# Editing a nanobody against a DUF3568 family protein

The target is a DUF3568 family protein from a Gemmatimonadales bacterium.

Target sequence: MRSNFPLVTAILLAGCGRAMTTTLTGTSPAPTPDAFACVRSQLKALDFRQSSLDTDENRVTARQYDETVRRPDVNFRRLVDRLEIEVAPGADGAVTTLTVNASTFAESTTQRGPTEVQERTSERARTAAEAIVEKCSGGQ

Starting nanobody, numbered sequentially along the chain: EVQLVESGGGLVQAGESLRLSCAASGSISSIRGVGWYRQPPGKQREGVAAISRSGSTNYAESVKGRFAISKANAKNTVYLQMNSLRPEDTAVYYCKVWGKYTDYWGQGTQVTVSS

The predicted pose of the binder on its target:
């Protein structure tokens, strides 16, 4: 029987092994500005450095480095954890929604400057995202 | 295990008022806020009103000025005062509590407003 379908296996492998972003969502009874202030306070408490801020859209991106990781690649420098957070009114207007996207990058030094390659979201980045959703929303 | 119980629903005519109550059957530590959702017939559940830990309130635009959310901390109870009811307010109303680690939902109470 032709149970071995290499084409199907190849397609699945090409899709399944990619670096992934961890997305968490939650709701808050607080007004959108207050929920956003909670997010920014938590980023500071977790020692994430804000790299962009859009107060009109209530979006913030923040980064944290991990220089404790060592790899055989001599060009590897550190991991970079990134949190991208959006806080918006829910469709009904009665609650606020939070979306936290967590991702991790391997930073390497090259002659042309640093480069970043995305990899699986680190445990540290996921834990930080969970803490923010838990603190600033109902922890859905 | 905490359970939320809604009461105060019923059948009323347009223009009348109802007051919904939501009581917890146990202790919920570190409540971040409480609120009400509703699910009209054939529609998705929608938020109605919420009150945060600090006392700030939010209302859906369709109920603003007619509904008022409040809490009685000593009774561990939250209320939704619904005035000037309209047929489009007909729905099952659910209480929600934002807890520290998880959210809690009530079973719902029916509100029917006849024209």
């Amino acid at each position: 029987m032709r149970s071995n379908f290499p084409l199907v296996t190849a397609i699945l492998l090409a899709g399944c092994g990619r670096a992934m972003t961890t997305t968490l969502t939650g709701t808050s009874p607080a007004p959108t500005p207050d929920a956003f202030a909670c997010v920014r306070s938590q980023l500071k408490a977790l020692d994430f450095r804000q790299s962009s801020l859009d107060t009109d859209e209530n979006r913030v991106t923040a980064r944290q480095y991990d220089e404790t990781v060592r790899r055989p690649d001599v060009n590897f420098r550190r991991l970079v954890d990134r949190l991208e957070i959006e806080v918006a009114p829910g469709a009904d207007g009665a609650v606020t929604t939070l979306t936290v996207n967590a991702s991790t990058f391997a930073e390497s030094t090259t002659q042309r400057g640093p480069t970043e390659v995305q990899e699986r979201t680190s445990e540290r980045a996921r834990t930080a995202a969970e803490a923010i959703v838990e603190k600033c929303s109902g922890g859905q | 295990e905490v359970q939320l119980v809604e009461s105060g629903g019923g059948l009323v005519q347009a223009g009348e008022s109802l007051r919904l109550s939501c009581a917890a059957s146990g202790s919920i530590s570190s409540i971040r806020g409480v609120g009400w959702y509703r699910q009209p017939p054939g529609k998705q559940r929608e938020g109605v009103a919420a009150i945060s830990r600090s006392g700030s309130t939010n209302y859906a635009e369709s109920v603003k000025g007619r509904f008022a959310i409040s809490k009685a901390n000593a009774k561990n109870t939250v209320y939704l005062q619904m005035n000037s009811l309209r047929p489009e307010d007909t729905a099952v109303y659910y209480c929600k509590v934002w807890g520290k680690y998880t959210d809690y939902w009530g079973q719902g109470t029916q509100v029917t407003v006849s024209s």

Every structure and outcome here is a computed prediction, untested by experiment.

## The CDR loops

With G33N/Y59N/D103E in place, predicted binding is weaker than for the starting design, which remains the parent. The edits touch each CDR, but neither design docks convincingly, so there are no contacts to explain the difference.

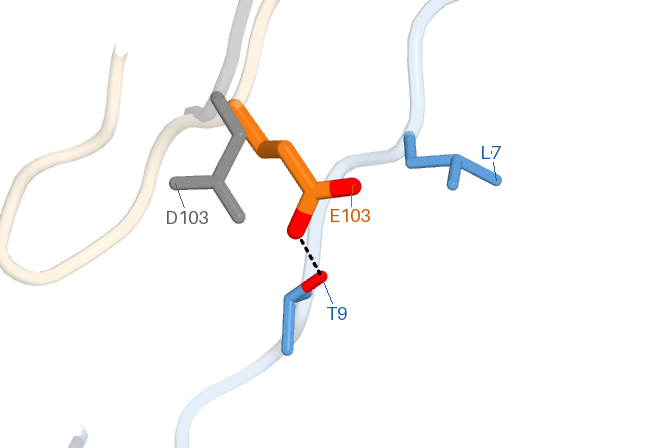
D103E near target Leu7 and Thr9, with the old binder laid onto the new pose; old side chains are gray, new ones orange and target residues blue. These views use one predicted model apiece and draw its polar contacts as dashes; some don't hold up in repeat predictions, and the text doesn't count them.

Carrying R32K/A50S/Y101F, the binder is predicted to attach more firmly, and becomes the parent. A defined pose now appears. In CDR1, Lys32 hydrogen-bonds to the backbone of target Glu134 and Ser137, where a helix gives way to the C-terminal tail, and lies against target Gly138 and Gly139. In CDR2, Ser50 rests on target Pro29 and hydrogen-bonds to the backbone of target Ala94. Phe101 in CDR3 only grazes target Glu134. Lysine and serine both suit exposed backbone, though the step isolates neither.

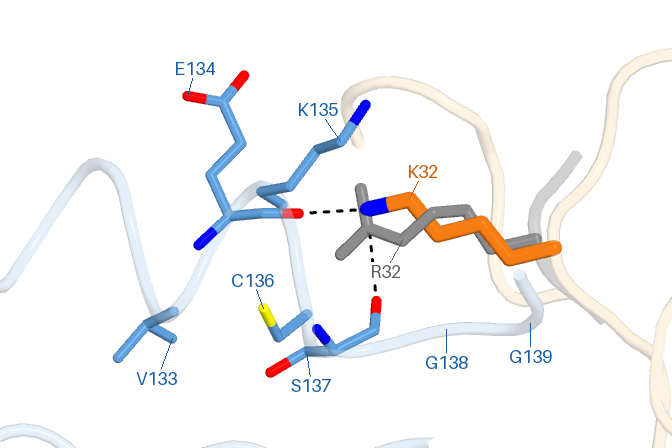
R32K beside target Val133 through Gly139.

## CDR2 and CDR1 around target Pro29

If N58I is made, binding is likely to be better, and we carry it forward. Asn58 in CDR2 hydrogen-bonded to the backbone of target Pro29 and touched target Ala94. Isoleucine gives up that bond but covers both Ala94 and Val95, so nonpolar packing plausibly pays for the loss. Binder Ser52 also shifts from target Pro29 to Ala30, while binder Ala60 and Glu61 let go of target Asp92.

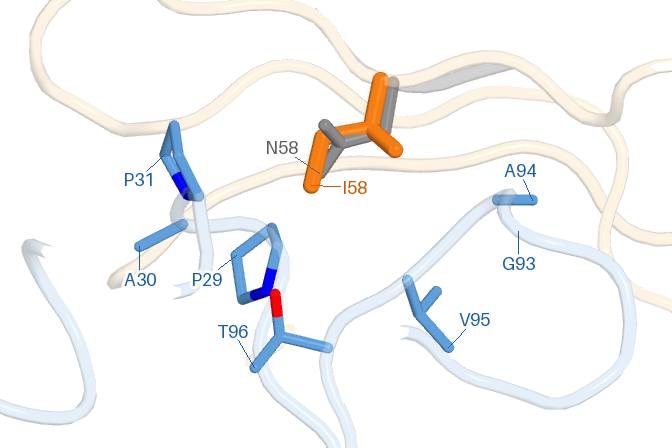
N58I among target Pro29 to Pro31 and Gly93 to Thr96.

After G33T/S50T, modelled binding drops far below the parent's. No reliable pose survives. Gly33 in CDR1 had only brushed target Pro29, while Ser50 sat against it and bonded to the backbone of target Ala94. Threonine keeps the hydroxyl, so I suspect its branched shape, at either position.

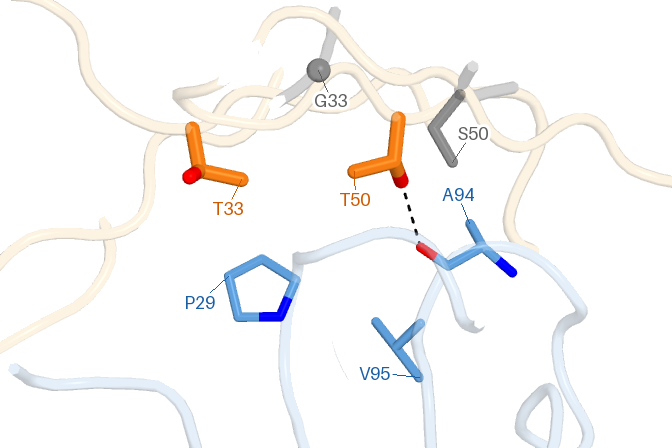
S50T and G33T with target Pro29, Ala94 and Val95.

With G33I/K100R in place, predicted binding is much weaker than the parent's. The pose becomes uncertain. Lys100 in CDR3 barely reached target Glu134, and arginine preserves its charge. Putting isoleucine beside target Pro29 is the more drastic edit, but we cannot separate the two.

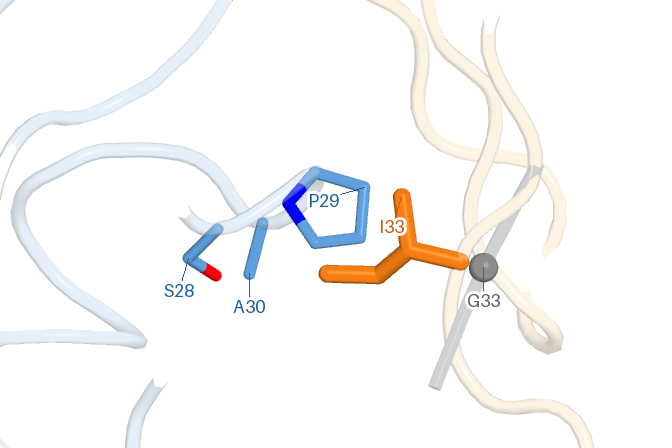
G33I laid onto the earlier pose, near target Ser28, Pro29 and Ala30.

Carrying S50M/S52R/S56E, the binder is expected to attach far less firmly. These CDR2 serines lay against target Pro29, Ala30 and Pro31, respectively. Longer side chains probably crowd that loop, and methionine cannot replace the Ser50 hydroxyl. The binder no longer settles into a defined position.

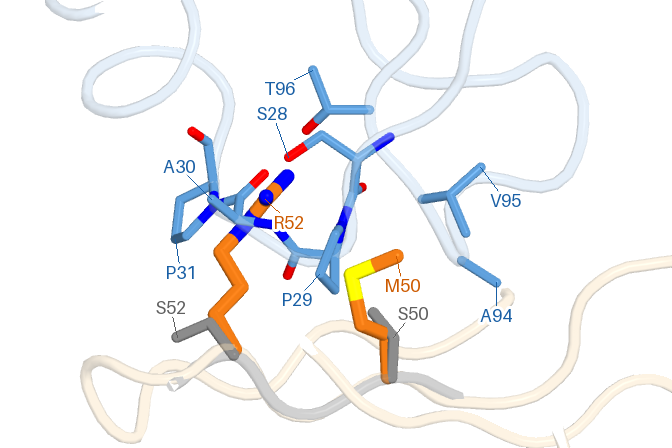
S50M and S52R laid onto the earlier pose, with target Ser28 to Pro31 and Ala94 to Thr96.

If S56G/I58N/W98F is made, binding is likely to improve, and this is our new parent. Gly56 only skims target Pro31, where serine had packed. The restored Asn58 hydrogen-bonds to the backbone of target Pro29 and Ala30 while keeping the Ala94 and Val95 contacts that isoleucine had. In CDR3, Trp98 hydrogen-bonded to target Thr27 and covered Thr27 to Pro29 and Val95; the smaller Phe98 packs against Thr27, Pro29 and Gly138.

Binder Lys96 loses its bond to target Thr27, but binder Gly99 gains a main-chain bond to target Gly139, and binder Asp103 moves from Gly138 to Gly139. The smaller residues may let the loops reseat, which could explain why asparagine now serves where isoleucine had beaten it.

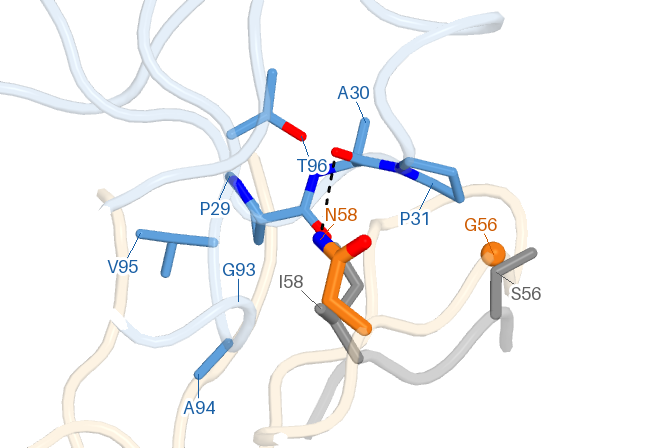
I58N and S56G with target Pro29 to Pro31 and Gly93 to Thr96.

## CDR1, the target helix and the edge of CDR2

After G33E/V34F, computed binding falls steeply from the parent's. Both CDR1 positions had only light contact with target Pro29, and the variant has no dependable pose. Light contact need not mean spare room: glutamate and phenylalanine may crowd the site or reshape the loop.

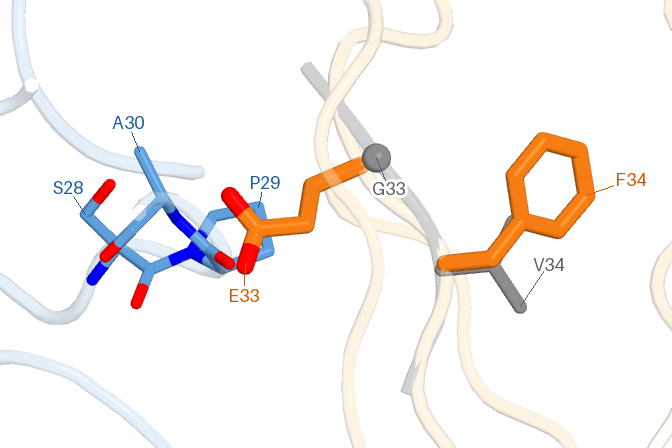
G33E and V34F laid onto the earlier pose, near target Ser28 to Ala30.

With K32I/G56F in place, predicted binding is far weaker. Isoleucine cannot make the bonds from Lys32 to the backbone of target Glu134 and Ser137, and phenylalanine puts a ring where Gly56 skimmed target Pro29 and Pro31. Either could account for the loss of a clear pose.

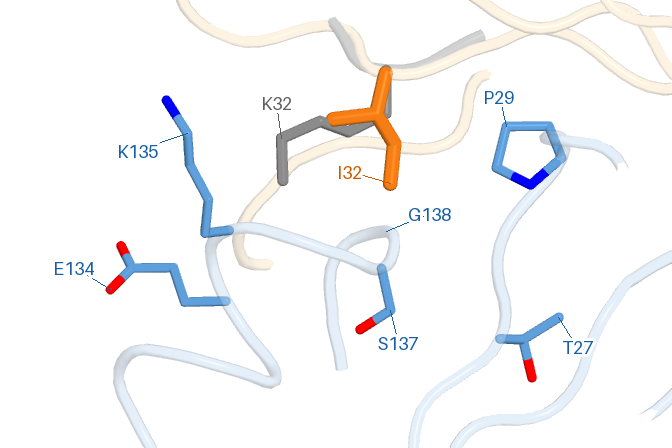
K32I laid onto the earlier pose, with target Thr27, Pro29, Glu134, Lys135, Ser137 and Gly138.

Carrying K32E/G33V/S52T, the binder is predicted to hold much less firmly. A helix's C-terminal end presents carbonyl oxygens, which should welcome lysine and disfavor glutamate. The other edits add branched side chains beside target Pro29 and Ala30, so charge reversal is only one candidate for why docking becomes unreliable.

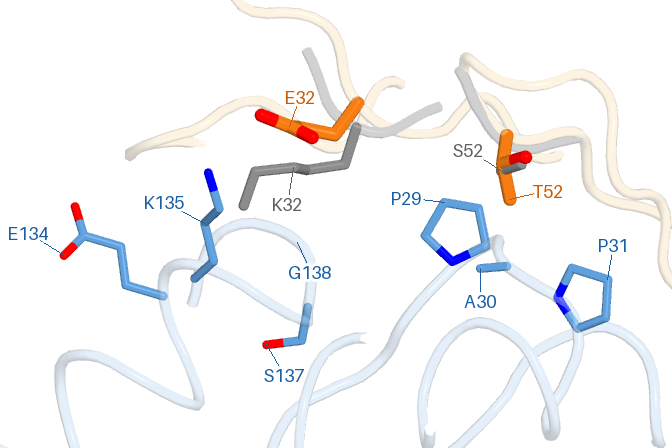
K32E and S52T laid onto the earlier pose, with target Pro29 to Pro31, Glu134, Lys135, Ser137 and Gly138.

If T57Y/Y59L is made, binding is likely to be better, and both edits pass into the parent. In CDR2, Tyr57 grazes target Pro31 as threonine did, and Leu59 grazes target Gly93 and Ala94 as tyrosine did. The contacts do not explain the gain.

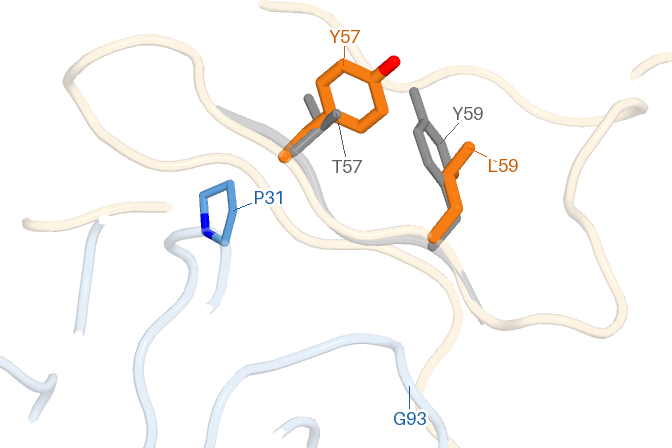
Y59L and T57Y with target Pro31 and Gly93.

After S50W/N58I/L59Y, modelled binding moves sharply downward. The edits remove the side chains through which Ser50 and Asn58 bonded to the backbone of target Pro29, Ala30 and Ala94, and no trustworthy pose remains. Ile58 and Tyr59 coexisted in an earlier parent, so the bulky tryptophan is my main suspect.

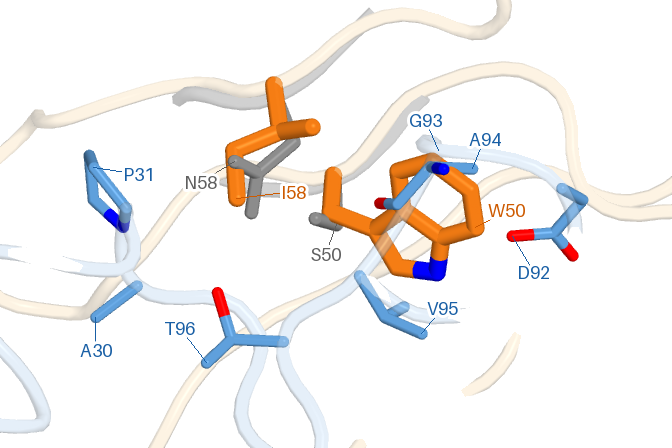
N58I and S50W laid onto the earlier pose, with target Ala30, Pro31 and Asp92 to Thr96.

## CDR3 and its neighbors

With G99A in place, predicted binding is about the same, and the parent keeps Gly99. Either residue hydrogen-bonds to target Gly139 through the main chain, so the added methyl apparently matters little.

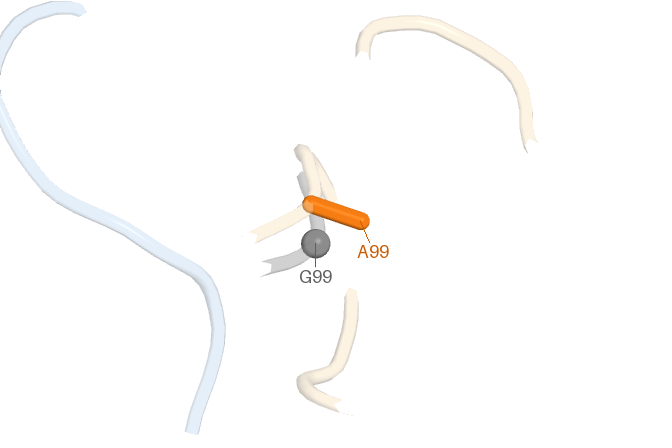
G99A, with no target residue close enough to be drawn.

Carrying S52W/N58W/F98M, the binder is expected to attach far more weakly. Tryptophans replace Ser52, which lay on target Pro29 and Ala30, and Asn58, which bonded to their backbone. Methionine removes the ring that covered target Thr27, Pro29 and Gly138. Crowding and lost packing could both contribute to the unresolved pose.

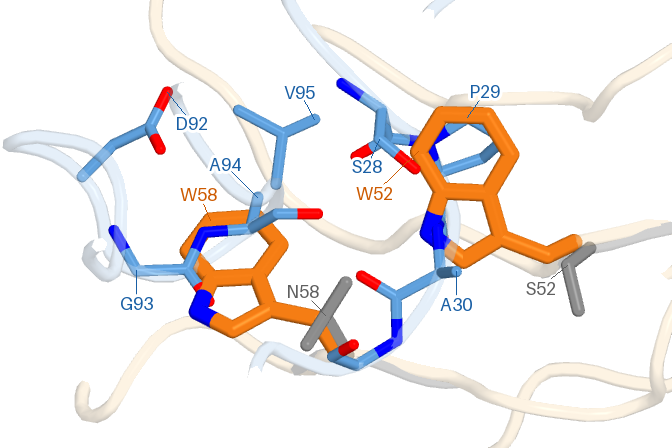
N58W and S52W laid onto the earlier pose, with target Ser28 to Pro31 and Asp92 to Val95.

If V34M/T102V is made, binding is likely to be stronger, and we take this as the parent. Met34 still only brushes target Pro29, while Val102 in CDR3 extends threonine's light contact with target Gly139 to Gln140. Elsewhere, binder Lys32 gains packing on target Pro29, and binder Phe98 on target Val95. The benefit may therefore be indirect, through better seating of those residues.

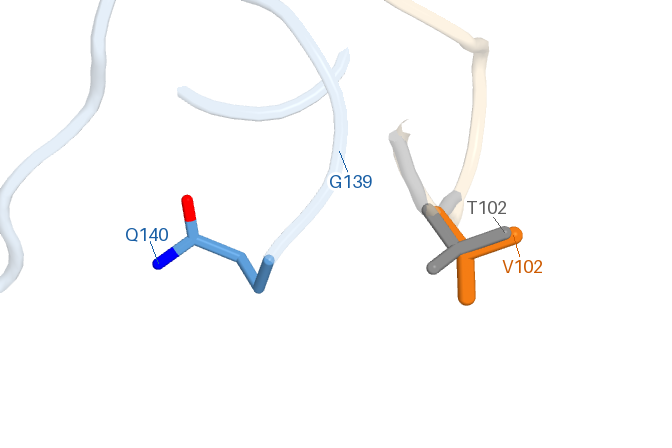
T102V beside target Gly139 and Gln140.

After S50Q/F101L, computed binding sinks well below the parent's. The pose is lost. Phe101 had a main-chain bond to target Gln140, which leucine could in principle keep. Glutamine can hydrogen-bond too, but may be too long to stand in for Ser50 between target Pro29 and Ala94.

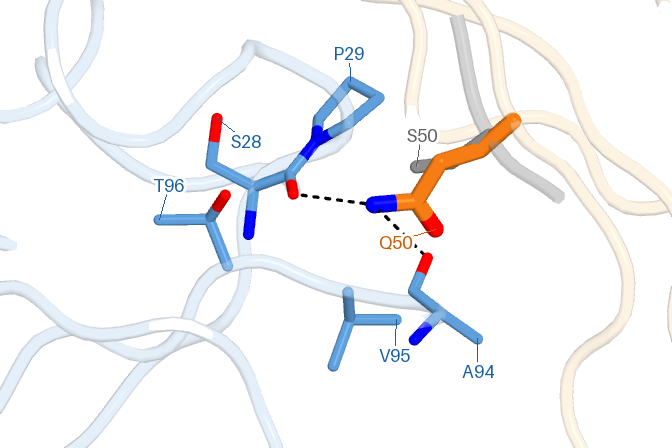
S50Q with target Ser28, Pro29 and Ala94 to Thr96.

With G33E/Y57W/D103E in place, predicted binding is much weaker. Asp103 lay against target Gly139 and bonded to its backbone, a fit that the longer glutamate might spoil. Gly33 and Tyr57 only skimmed the target's Pro29 loop. Without a credible pose we cannot apportion blame, though every variant replacing Gly33 has fared worse.

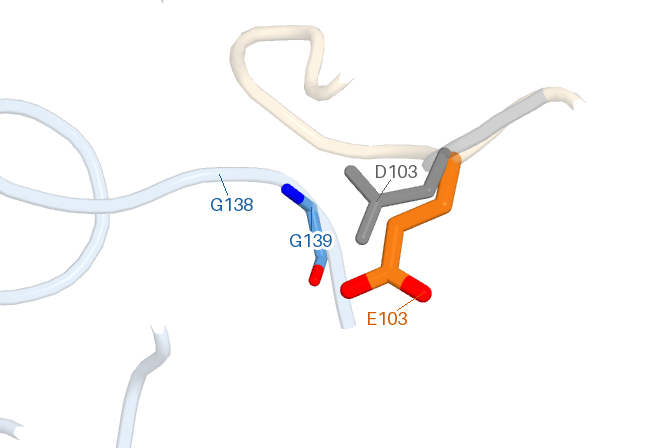
D103E laid onto the earlier pose, beside target Gly138 and Gly139.

Carrying F98H alone, the binder is predicted to attach far less firmly. Phe98 packed against target Thr27, Pro29, Val95 and Gly138, tying together separate stretches of chain. Histidine leaves no convincing pose, probably because its smaller, polar ring suits this largely nonpolar patch less well than phenylalanine or the earlier tryptophan.

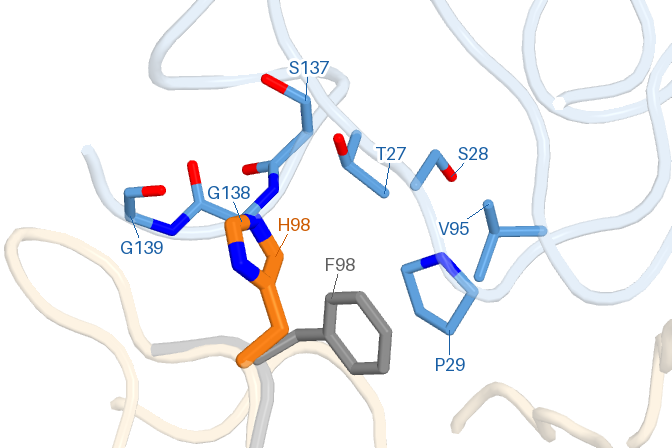
F98H laid onto the earlier pose, with target Thr27 to Pro29, Val95 and Ser137 to Gly139.

## The whole interface

The best design is the parent made by V34M/T102V. It has a confidently modelled interface and is predicted to bind far better than the start.

Final sequence: EVQLVESGGGLVQAGESLRLSCAASGSISSIKGMGWYRQPPGKQREGVASISRSGGYNLAESVKGRFAISKANAKNTVYLQMNSLRPEDTAVYYCKVFGKFVDYWGQGTQVTVSS

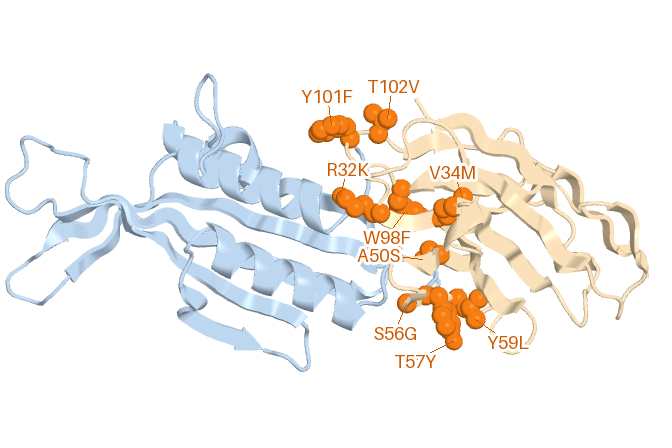
The final complex, with the target pale blue, the binder pale orange and side chains that differ from the start as orange spheres.

The predictions favor a binder that packs around target Pro29 and Val95 and hydrogen-bonds to exposed backbone nearby. On the binder, that means a nonpolar aromatic at 98, a lysine at 32 reaching the backbone of target Glu134, Lys135 and Ser137, and small serines at 50 and 52. Position 58 should cover target Ala94 and Val95; isoleucine can, and asparagine adds backbone bonds in the best design. CDR3 holds the target's tail through the main chain of Gly99 and Phe101, helped by Asp103, while framework Glu61 makes a main-chain bond to target Asp92.

The predictions disfavor histidine at 98, replacing Gly33 or Lys32, and enlarging positions 50, 52 or 56 beyond serine. Only the histidine result comes from an isolated edit; the other cautions are inferred from edits made in combination.